# Editing a nanobody against Roseovarius polyphosphate kinase

This site on polyphosphate kinase from Roseovarius posed a mixed chemical problem. A nonpolar helical face lay among aromatic and acidic loops, so a binder had to cover greasy surface without stranding nearby charges. All structures and binding effects here were computational estimates, untested by experiment.

Target sequence: MWRCLTFLCGLIVAPAAQAHPHVFVDVTLTLETDAEGRVDGVEVTWVYDPLFTMLVLSDRGLDSDADLSLTDDEKAALLGFDLQDWPEGFDGALFAYDEDGAVTLGPAEALSVGMRDGALVTRHRRPVAALEIGAGEVLRLEPYDPYYYAALSLVQMDGLPEGCAARIVPPDKEAADARVAEMGNSDDEMFFEEAKVGVHYAFSAEVTCVGS

Starting nanobody (VHH): DVQLVESGGGLVQAGGSLRVSCAASGRTEGIKVTGWFRQAPGKEREFVAAIVVSSDTPYYADSVKGRFTISRDSAKNTVYLQMNSLKPEDTAVYYCAALRDLDRDTYDHGSYKEYWGQGTQVTVSS

The predicted pose of the binder on its target:
């Protein structure tokens, strides 16, 4: 009597194949180097989608004439708003690896807030213990939200040390969707958070350098 | 879940007018912003207009200011885009999009989700 009809349960299963990001963010990463040419920081630029931008402005009582422009006082009021209250494990949605494994990024330092073409643009810096990229070595940077709340797209790499180049590798979204489908019920947003599926949708930047 | 259904697209001559509608259904409580985007062939999707639910504040792209008007009927969960003085360069698929607050325990007050409609074609002939 409590059993669901088999064909009704089968019909319920069909639609929920997709991971569902909540916010879309375009990312530019700018490497910083010390006098010896070692990487000692990463500047992170986040460009938010227009709907999220308008919500942030409205909720904070900013841009009262709705022209998608901020005064200097309004920029100061927003500085660092997106660097607060990160959940454990989020780590600023940026992960770095070298030949020895994971590279620790220091605490975020707010740099600026502005507007570009109706989108909110923020910049912050992550310090890095000075790191040399030797010949044949790869520094890998992956901007992604482990919970897949934000879909981060790496659109540009700047500030490469002399003799270095970067290759941006987009995720294989079809392969990522297939992996998530194999992990079980994909229609529950709590499932995505607990399974930390965001890594499967990550862009990767591969920085390589010629020997000095 | 939220479903967004656009309607009212079609063929119109330059200088004419058209009104598109976006009806929201499902879990519509918590929608904070609803807006319109458009995508012409071979171009990236671009913002057109949006309205913030709490304040009824409209936002417009510069290319449509003075010609397009966004409005909302809260009783019908519907957002309208009135397009006047249409130009051939307004030809595009027009998408409705909404940002909804999820109010989740895992993320304090900042958890949102974007929902998109299937789009409606607007064609402006010269």
């Amino acid at each position: 009597m409590w059993r669901c009809l088999t064909f009704l349960c089968g019909l319920i299963v069909a639609p929920a194949a997709q991971a569902h990001p909540h916010v879309f963010v375009d990312v530019t990463l700018t490497l910083e180097t010390d006098a010896e040419g070692r990487v000692d920081g990463v500047e992170v630029t986040w460009v938010y989608d227009p709907l999220f931008t308008m919500l942030v402005l409205s909720d904070r009582g900013l841009d009262s004439d709705a022209d998608l422009s901020l005064t200097d006082d309004e920029k100061a009021a927003l500085l660092g708003f997106d660097l607060q209250d990160w959940p454990e494990g989020f780590d600023g949605a940026l992960f770095a690896y070298d030949e020895d494994g994971a590279v620790t990024l220091g605490p975020a330092e707010a740099l600026s807030v502005g507007m570009r073409d109706g989108a909110l643009v923020t910049r912050h810096r992550r310090p890095v213990a000075a790191l040399e990229i030797g010949a044949g070595e790869v520094l890998r940077l992956e901007p992604y939200d482990p919970y897949y709340y934000a879909a981060l797209s790496l659109v540009q790499m700047d500030g490469l040390p002399e003799g270095c180049a970067a290759r941006i590798v987009p995720p294989d979204k079809e392969a990522a969707d297939a992996r998530v489908a194999e992990m079980g019920n994909s229609d529950d947003e709590m499932f995505f958070e607990e399974a930390k599926v965001g890594v499967h949708y990550a862009f990767s930047a591969e920085v390589t350098c010629v020997g000095s | 879940d939220v479903q967004l259904v656009e309607s009212g697209g079609g063929l119109v001559q330059a200088g004419g007018s058209l009104r598109v509608s976006c009806a929201a259904s499902g879990r519509t409580e918590g929608i904070k912003v609803t807006g319109w985007f458009r995508q012409a062939p071979g171009k990236e999707r671009e913002f057109v207009a949006a309205i913030v639910v709490s304040s009824d504040t409209p936002y417009y792209a510069d290319s449509v200011k003075g010609r397009f008007t966004i409005s909302r009927d809260s009783a019908k969960n519907t957002v309208y885009l009135q397009m006047n003085s249409l130009k051939p360069e307004d030809t595009a698929v027009y998408y409705c999009a909404a940002l909804r607050d999820l109010d989740r325990d895992t993320y304090d007050h900042g958890s949102y989700k974007e929902y998109w409609g299937q789009g409606t074609q607007v064609t402006v002939s010269s």

Numbering runs sequentially along each chain, without an antibody scheme. Initially, the binder's framework, CDR1 and CDR2 covered the target helix from Pro50 to Ser58, while CDR3 also reached target His22, Tyr149 and Glu189. Each step edited the incumbent, the best binder so far.

## Step 1: Trp112 and Asp114

With tyrosine 112 to tryptophan and glutamate 114 to aspartate in CDR3, recognition was predicted to deteriorate sharply. The pose shifted, and the larger ring traded target Leu55 for Val23. Asp114 lost the glutamate's backbone hydrogen bond to target His22 and its packing on Phe24, yet stayed near the like-charged Asp49. Either edit could have been responsible, and neither was kept.

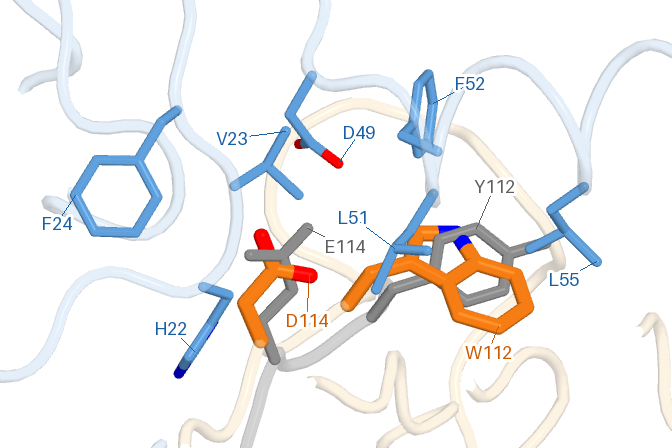
Tyrosine 112 to tryptophan and glutamate 114 to aspartate near target His22, Asp49 and Phe52, with old side chains gray, new ones orange and target residues blue. Only one of the repeated predictions is pictured each time, with dashes for its possible hydrogen bonds; the text follows the consensus of the predictions, so the two can differ.

## Step 2: His112 and Ile114

The predicted outcome of tyrosine 112 to histidine and glutamate 114 to isoleucine was improved engagement. In a shifted pose, His112 kept target Leu55, left Phe52 and moved its backbone hydrogen bond from His22 to Tyr149. Ile114 packed on target His22 and retained a backbone bond to it, while binder Lys32 gained a salt bridge to target Asp59. Removing an acid from beside target Asp49 plausibly helped. Both edits were carried forward.

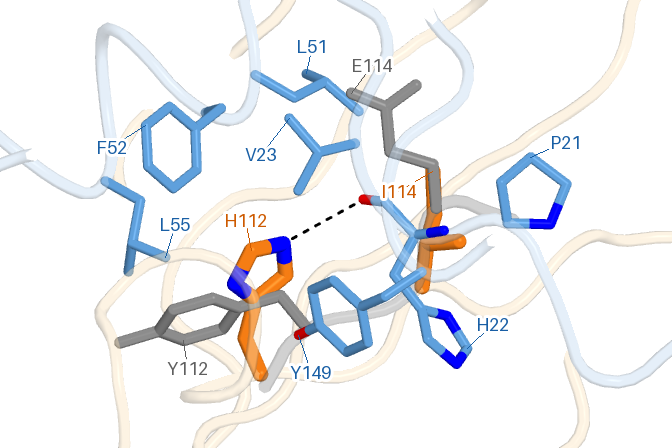
Tyrosine 112 to histidine and glutamate 114 to isoleucine near target His22, Leu55 and Tyr149.

## Step 3: Gln104 and Gly107

The computed verdict on arginine 104 to glutamine and tyrosine 107 to glycine was reduced binding. In the incumbent's CDR3, Arg104 had no stable contact and Tyr107 only grazed target Pro87. Neither replacement held the target, so contacts explained little, although glycine may have loosened the loop. The incumbent stayed.

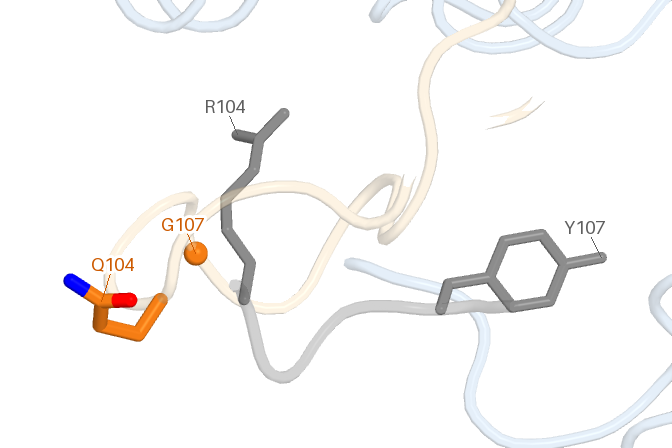
Tyrosine 107 to glycine and arginine 104 to glutamine, with the old binder overlaid on the new pose and no target residue near enough to draw.

## Step 4: Leu51 and Asn107

With isoleucine 51 to leucine and tyrosine 107 to asparagine, recognition was expected to continue essentially unaltered. Either side chain at CDR2 position 51 merely brushed target Met54. Asn107 gave up the faint touch on target Pro87, and binder His112 gained a hydrogen bond to target Tyr149. The ring at 107 seemed dispensable at this stage, but the edits were not adopted.

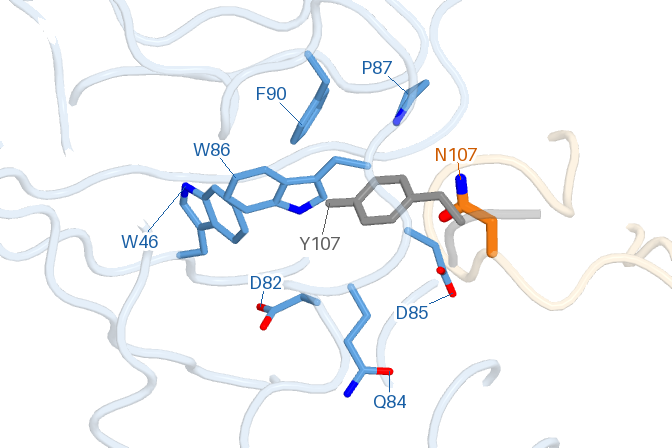
Tyrosine 107 to asparagine near target Asp85, Trp86 and Pro87.

## Step 5: Glu32

The predicted outcome of lysine 32 to glutamate in CDR1 was a large loss. Both side chains packed on target Leu55, but the salt bridge to target Asp59 became a pairing of like charges, and the pose moved. Repulsion was the likely cause, and the lysine stayed.

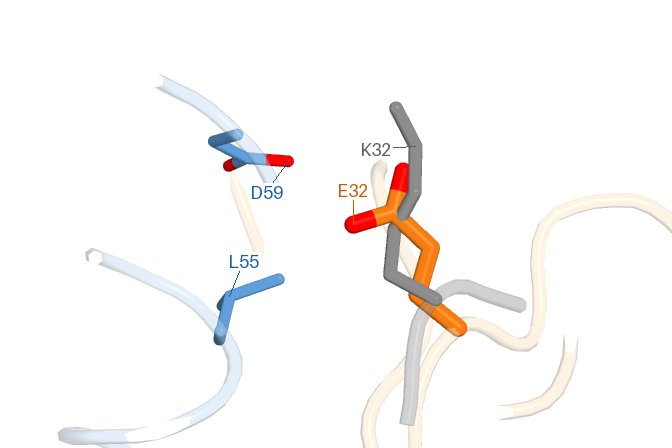
Lysine 32 to glutamate beside target Leu55 and Asp59.

## Step 6: Lys59

The computed verdict on tyrosine 59 to lysine in CDR2 was improved binding. The lysine preserved packing on target Pro50 and Met54, exchanged Leu68 for Ala66, and hydrogen-bonded to the backbone of Gly118, where tyrosine had only packed. Its flexible carbon chain apparently covered the helix while delivering an amine to a backbone carbonyl. This design became the incumbent.

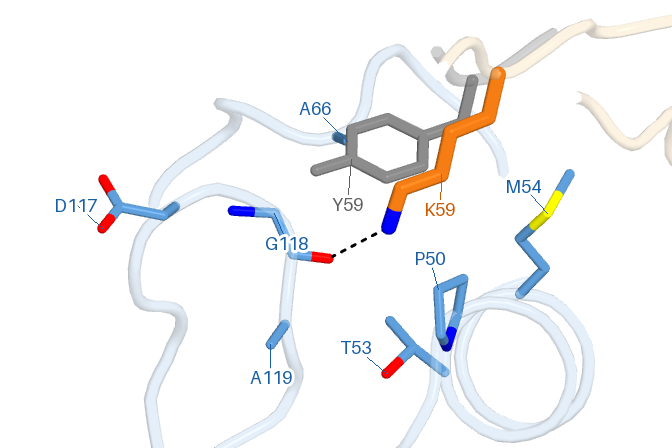
Tyrosine 59 to lysine among target Pro50, Met54, Ala66 and Gly118.

## Step 7: Asn106 and Asp111

With threonine 106 to asparagine and serine 111 to aspartate in CDR3, recognition was predicted to hold about level. Asn106 lost the threonine's hydrogen bond to target Asp85, while binder Asp101 no longer sat near target Asp59, perhaps in compensation. Position 111 still bonded to target Tyr149 through its backbone, which needed no particular side chain. Neither edit was kept.

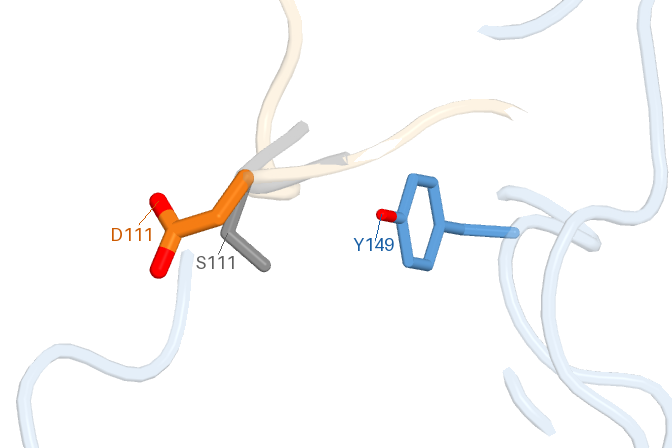
Serine 111 to aspartate beside target Tyr149.

## Step 8: Tyr33 and Asn57

The modeled outcome of valine 33 to tyrosine in CDR1 and threonine 57 to asparagine in CDR2 was a steep loss. Tyr33 added target Leu51 to the valine's Met54 and Leu55, but the pose shifted and binder Lys32, Ala50 and Val52 lost packing on that helix. Asn57 also lost the threonine's hydrogen bond to the target's Asp63 backbone. The bulky ring may have displaced its neighbors, though it was not tested alone. The incumbent stood.

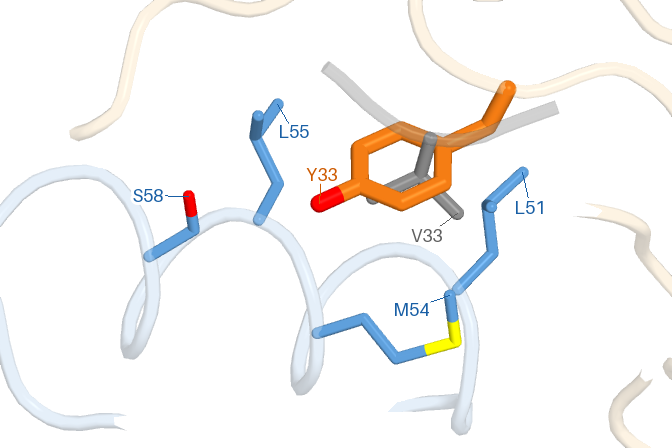
Valine 33 to tyrosine against target Leu51, Met54 and Leu55.

## Step 9: Leu97 and Arg113

The computed verdict on alanine 97 to leucine and lysine 113 to arginine was greatly reduced binding. Locally, both CDR3 edits looked attractive: Leu97 packed on target Leu51, which alanine had only skimmed, and Arg113 kept the lysine's packing on His22 and Glu189 while adding a salt bridge to the latter. However, the pose moved and binder Lys59 lost its bond to target Gly118. The added bulk may have unseated the binder, and both edits were dropped.

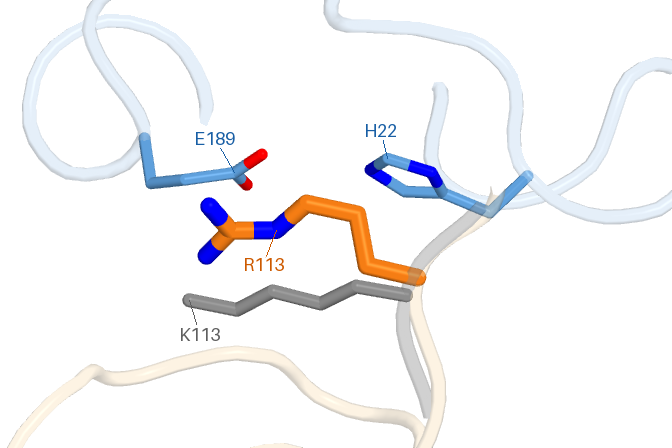
Lysine 113 to arginine beside target His22 and Glu189.

## Step 10: Lys52

With valine 52 to lysine in CDR2, recognition was expected to deteriorate severely. Valine had packed on target Met54 and Asp63, whereas lysine kept only Met54 and formed no salt bridge. Binder Lys59 again lost its bond to target Gly118. A long, charged side chain seemed a poor fit here, and the valine stayed.

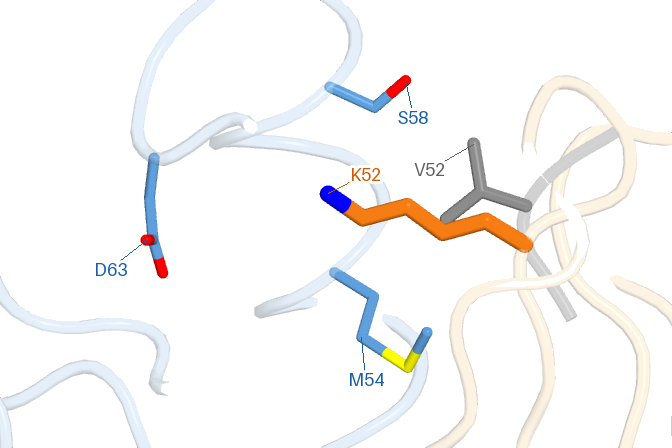
Valine 52 to lysine near target Met54, Ser58 and Asp63.

## Step 11: Ile52 and Ser114

The predicted outcome of valine 52 to isoleucine and isoleucine 114 to serine was a large loss. Ile52 added target Ser58 to the valine's contacts, and Ser114 added a hydrogen bond to target His22 while keeping the existing contacts. Nevertheless, the pose shifted and the bond from binder Lys59 to target Gly118 disappeared. Crowding at 52 or lost nonpolar bulk at 114 could have been the cause. Neither edit was kept.

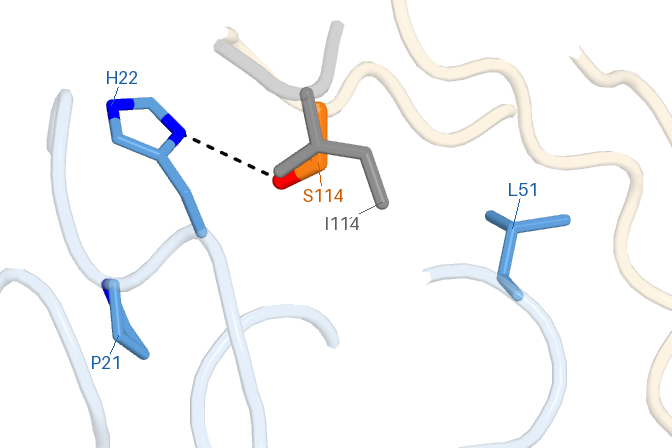
Isoleucine 114 to serine near target Pro21, His22 and Leu51.

## Step 12: Asn50 and Leu52

The computed verdict on alanine 50 to asparagine and valine 52 to leucine in CDR2 was much weaker binding. Asn50 left target Met54 to pack on Leu51 and bond to the Pro50 backbone, while Leu52 traded target Asp63 for Ser58. Binder Lys59 lost its bond to target Gly118, as with the other enlargements at 52, suggesting little spare room beside the helix. The incumbent remained.

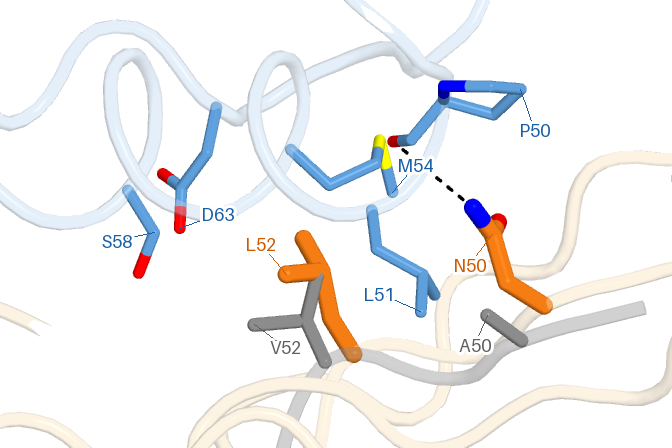
Valine 52 to leucine and alanine 50 to asparagine near target Pro50, Met54 and Ser58.

## Step 13: Ser108 and Arg110

With aspartate 108 to serine and glycine 110 to arginine in CDR3, recognition was predicted to improve. Asp108 had pressed against the like-charged target Asp85, whereas serine packed on Phe81. Gly110 had hardly reached target Tyr149, but arginine lay against Pro87, Tyr147 and Tyr149. Binder Tyr107 also gained a hydrogen bond to the target's Asp82 backbone. Charge relief and new packing could both have contributed, and the pair was carried forward.

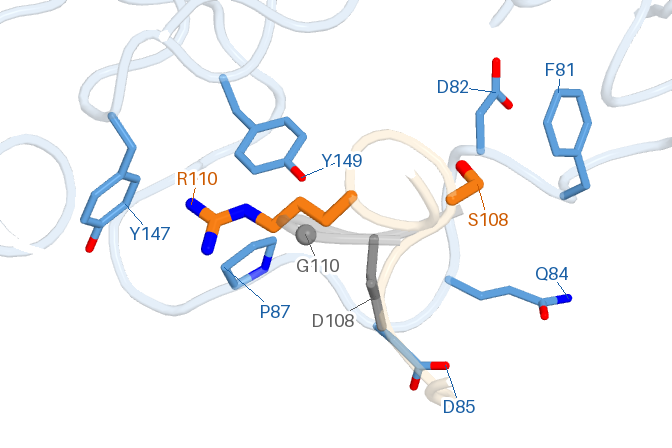
Aspartate 108 to serine and glycine 110 to arginine near target Phe81, Asp85, Tyr147 and Tyr149.

## Step 14: Tyr58 and Pro114

The modeled outcome of proline 58 to tyrosine and isoleucine 114 to proline was a heavy loss. CDR2 position 58 went from no stable contact to brushing target Met54 and Ser64. Pro114 still packed on target His22 but lost the backbone bond, consistent with proline's lack of an amide hydrogen. Binder Lys59 lost its bond to target Gly118, and Arg110 left target Tyr147. Either backbone change could have mattered, and neither was kept.

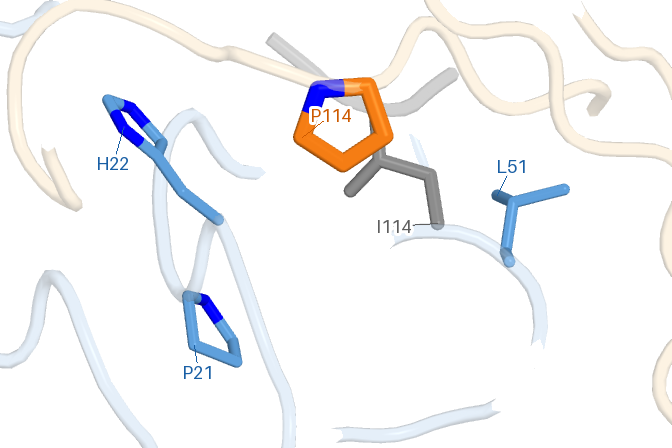
Isoleucine 114 to proline near target Pro21, His22 and Leu51.

## Step 15: Pro32 and Gly108

The computed verdict on lysine 32 to proline and serine 108 to glycine was reduced binding. Pro32 kept the packing on target Leu55, by then the lysine's only steady contact. Gly108 loosened the hold on target Phe81, and binder Tyr107 lost target Asp82 and Trp86. Altered backbone flexibility in either loop might have been responsible. The incumbent stayed.

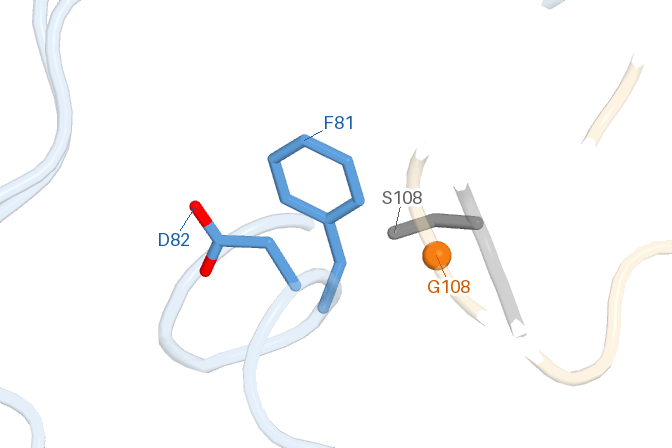
Serine 108 to glycine near target Phe81 and Asp82.

## Step 16: Gly108 and Phe110

With serine 108 to glycine and arginine 110 to phenylalanine, recognition was expected to remain about the same. Gly108 left target Phe81. Phe110 kept target Tyr149 but exchanged Pro87 and Tyr147 for Val23, Tyr48, Phe52 and Ala150, while binder Tyr107 moved from target Asp82 and Asp85 to Asp145. The aromatic packing may have offset those losses, suggesting that positive charge at 110 was not essential. The edits were not adopted.

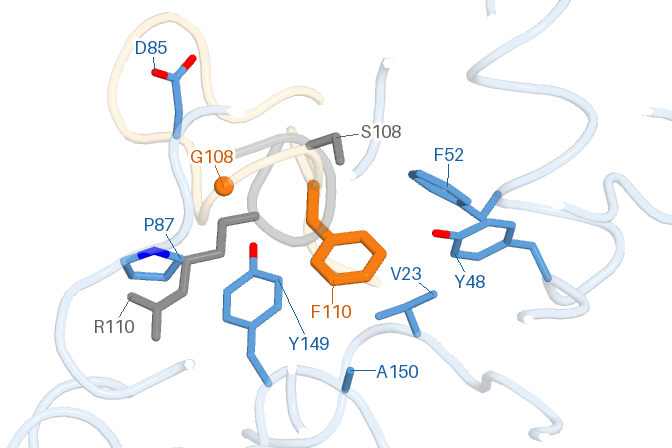
Arginine 110 to phenylalanine and serine 108 to glycine near target Tyr48, Phe52, Pro87 and Tyr149.

## What the predictions favored for this target

The best design came from step 13 and carried Lys59, Ser108, Arg110, His112 and Ile114. Its modeled interface was confident, and it was predicted to bind far better than the start.

Final sequence: DVQLVESGGGLVQAGGSLRVSCAASGRTEGIKVTGWFRQAPGKEREFVAAIVVSSDTPKYADSVKGRFTISRDSAKNTVYLQMNSLKPEDTAVYYCAALRDLDRDTYSHRSHKIYWGQGTQVTVSS

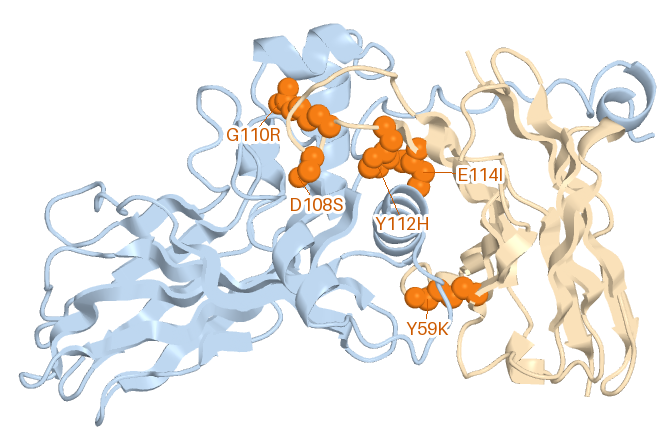
The final complex, with the target pale blue, the binder pale orange and side chains that differ from the start as orange spheres.

Against the target helix, the predictions favored compact nonpolar side chains at binder positions 33, 50 and 52, alongside Phe37, Phe47 and Leu99. Lysine suited position 59, the only gain traced to a single edit. Its hydrogen bond to target Gly118 vanished in several of the large predicted losses.

In CDR3, the models favored a small, uncharged residue at 108 and a large side chain at 110 against target Tyr149. They favored histidine at 112 paired with isoleucine at 114, whose backbone bonded to target His22. Binder Tyr107 covered the target loop from Asp82 to Phe90, His109 met target Trp46 and Tyr48, and Lys113 lay on target His22 and Glu189.

The predictions argued against an acid at binder position 32 and, less directly, at 108 and 114, each of which could face a target aspartate. They also disfavored designs with extra bulk at 33, 50, 52 or 97, or proline at 32 or 114, although most of those edits came in pairs. New local contacts were a poor bargain when the binder lost its established hold elsewhere.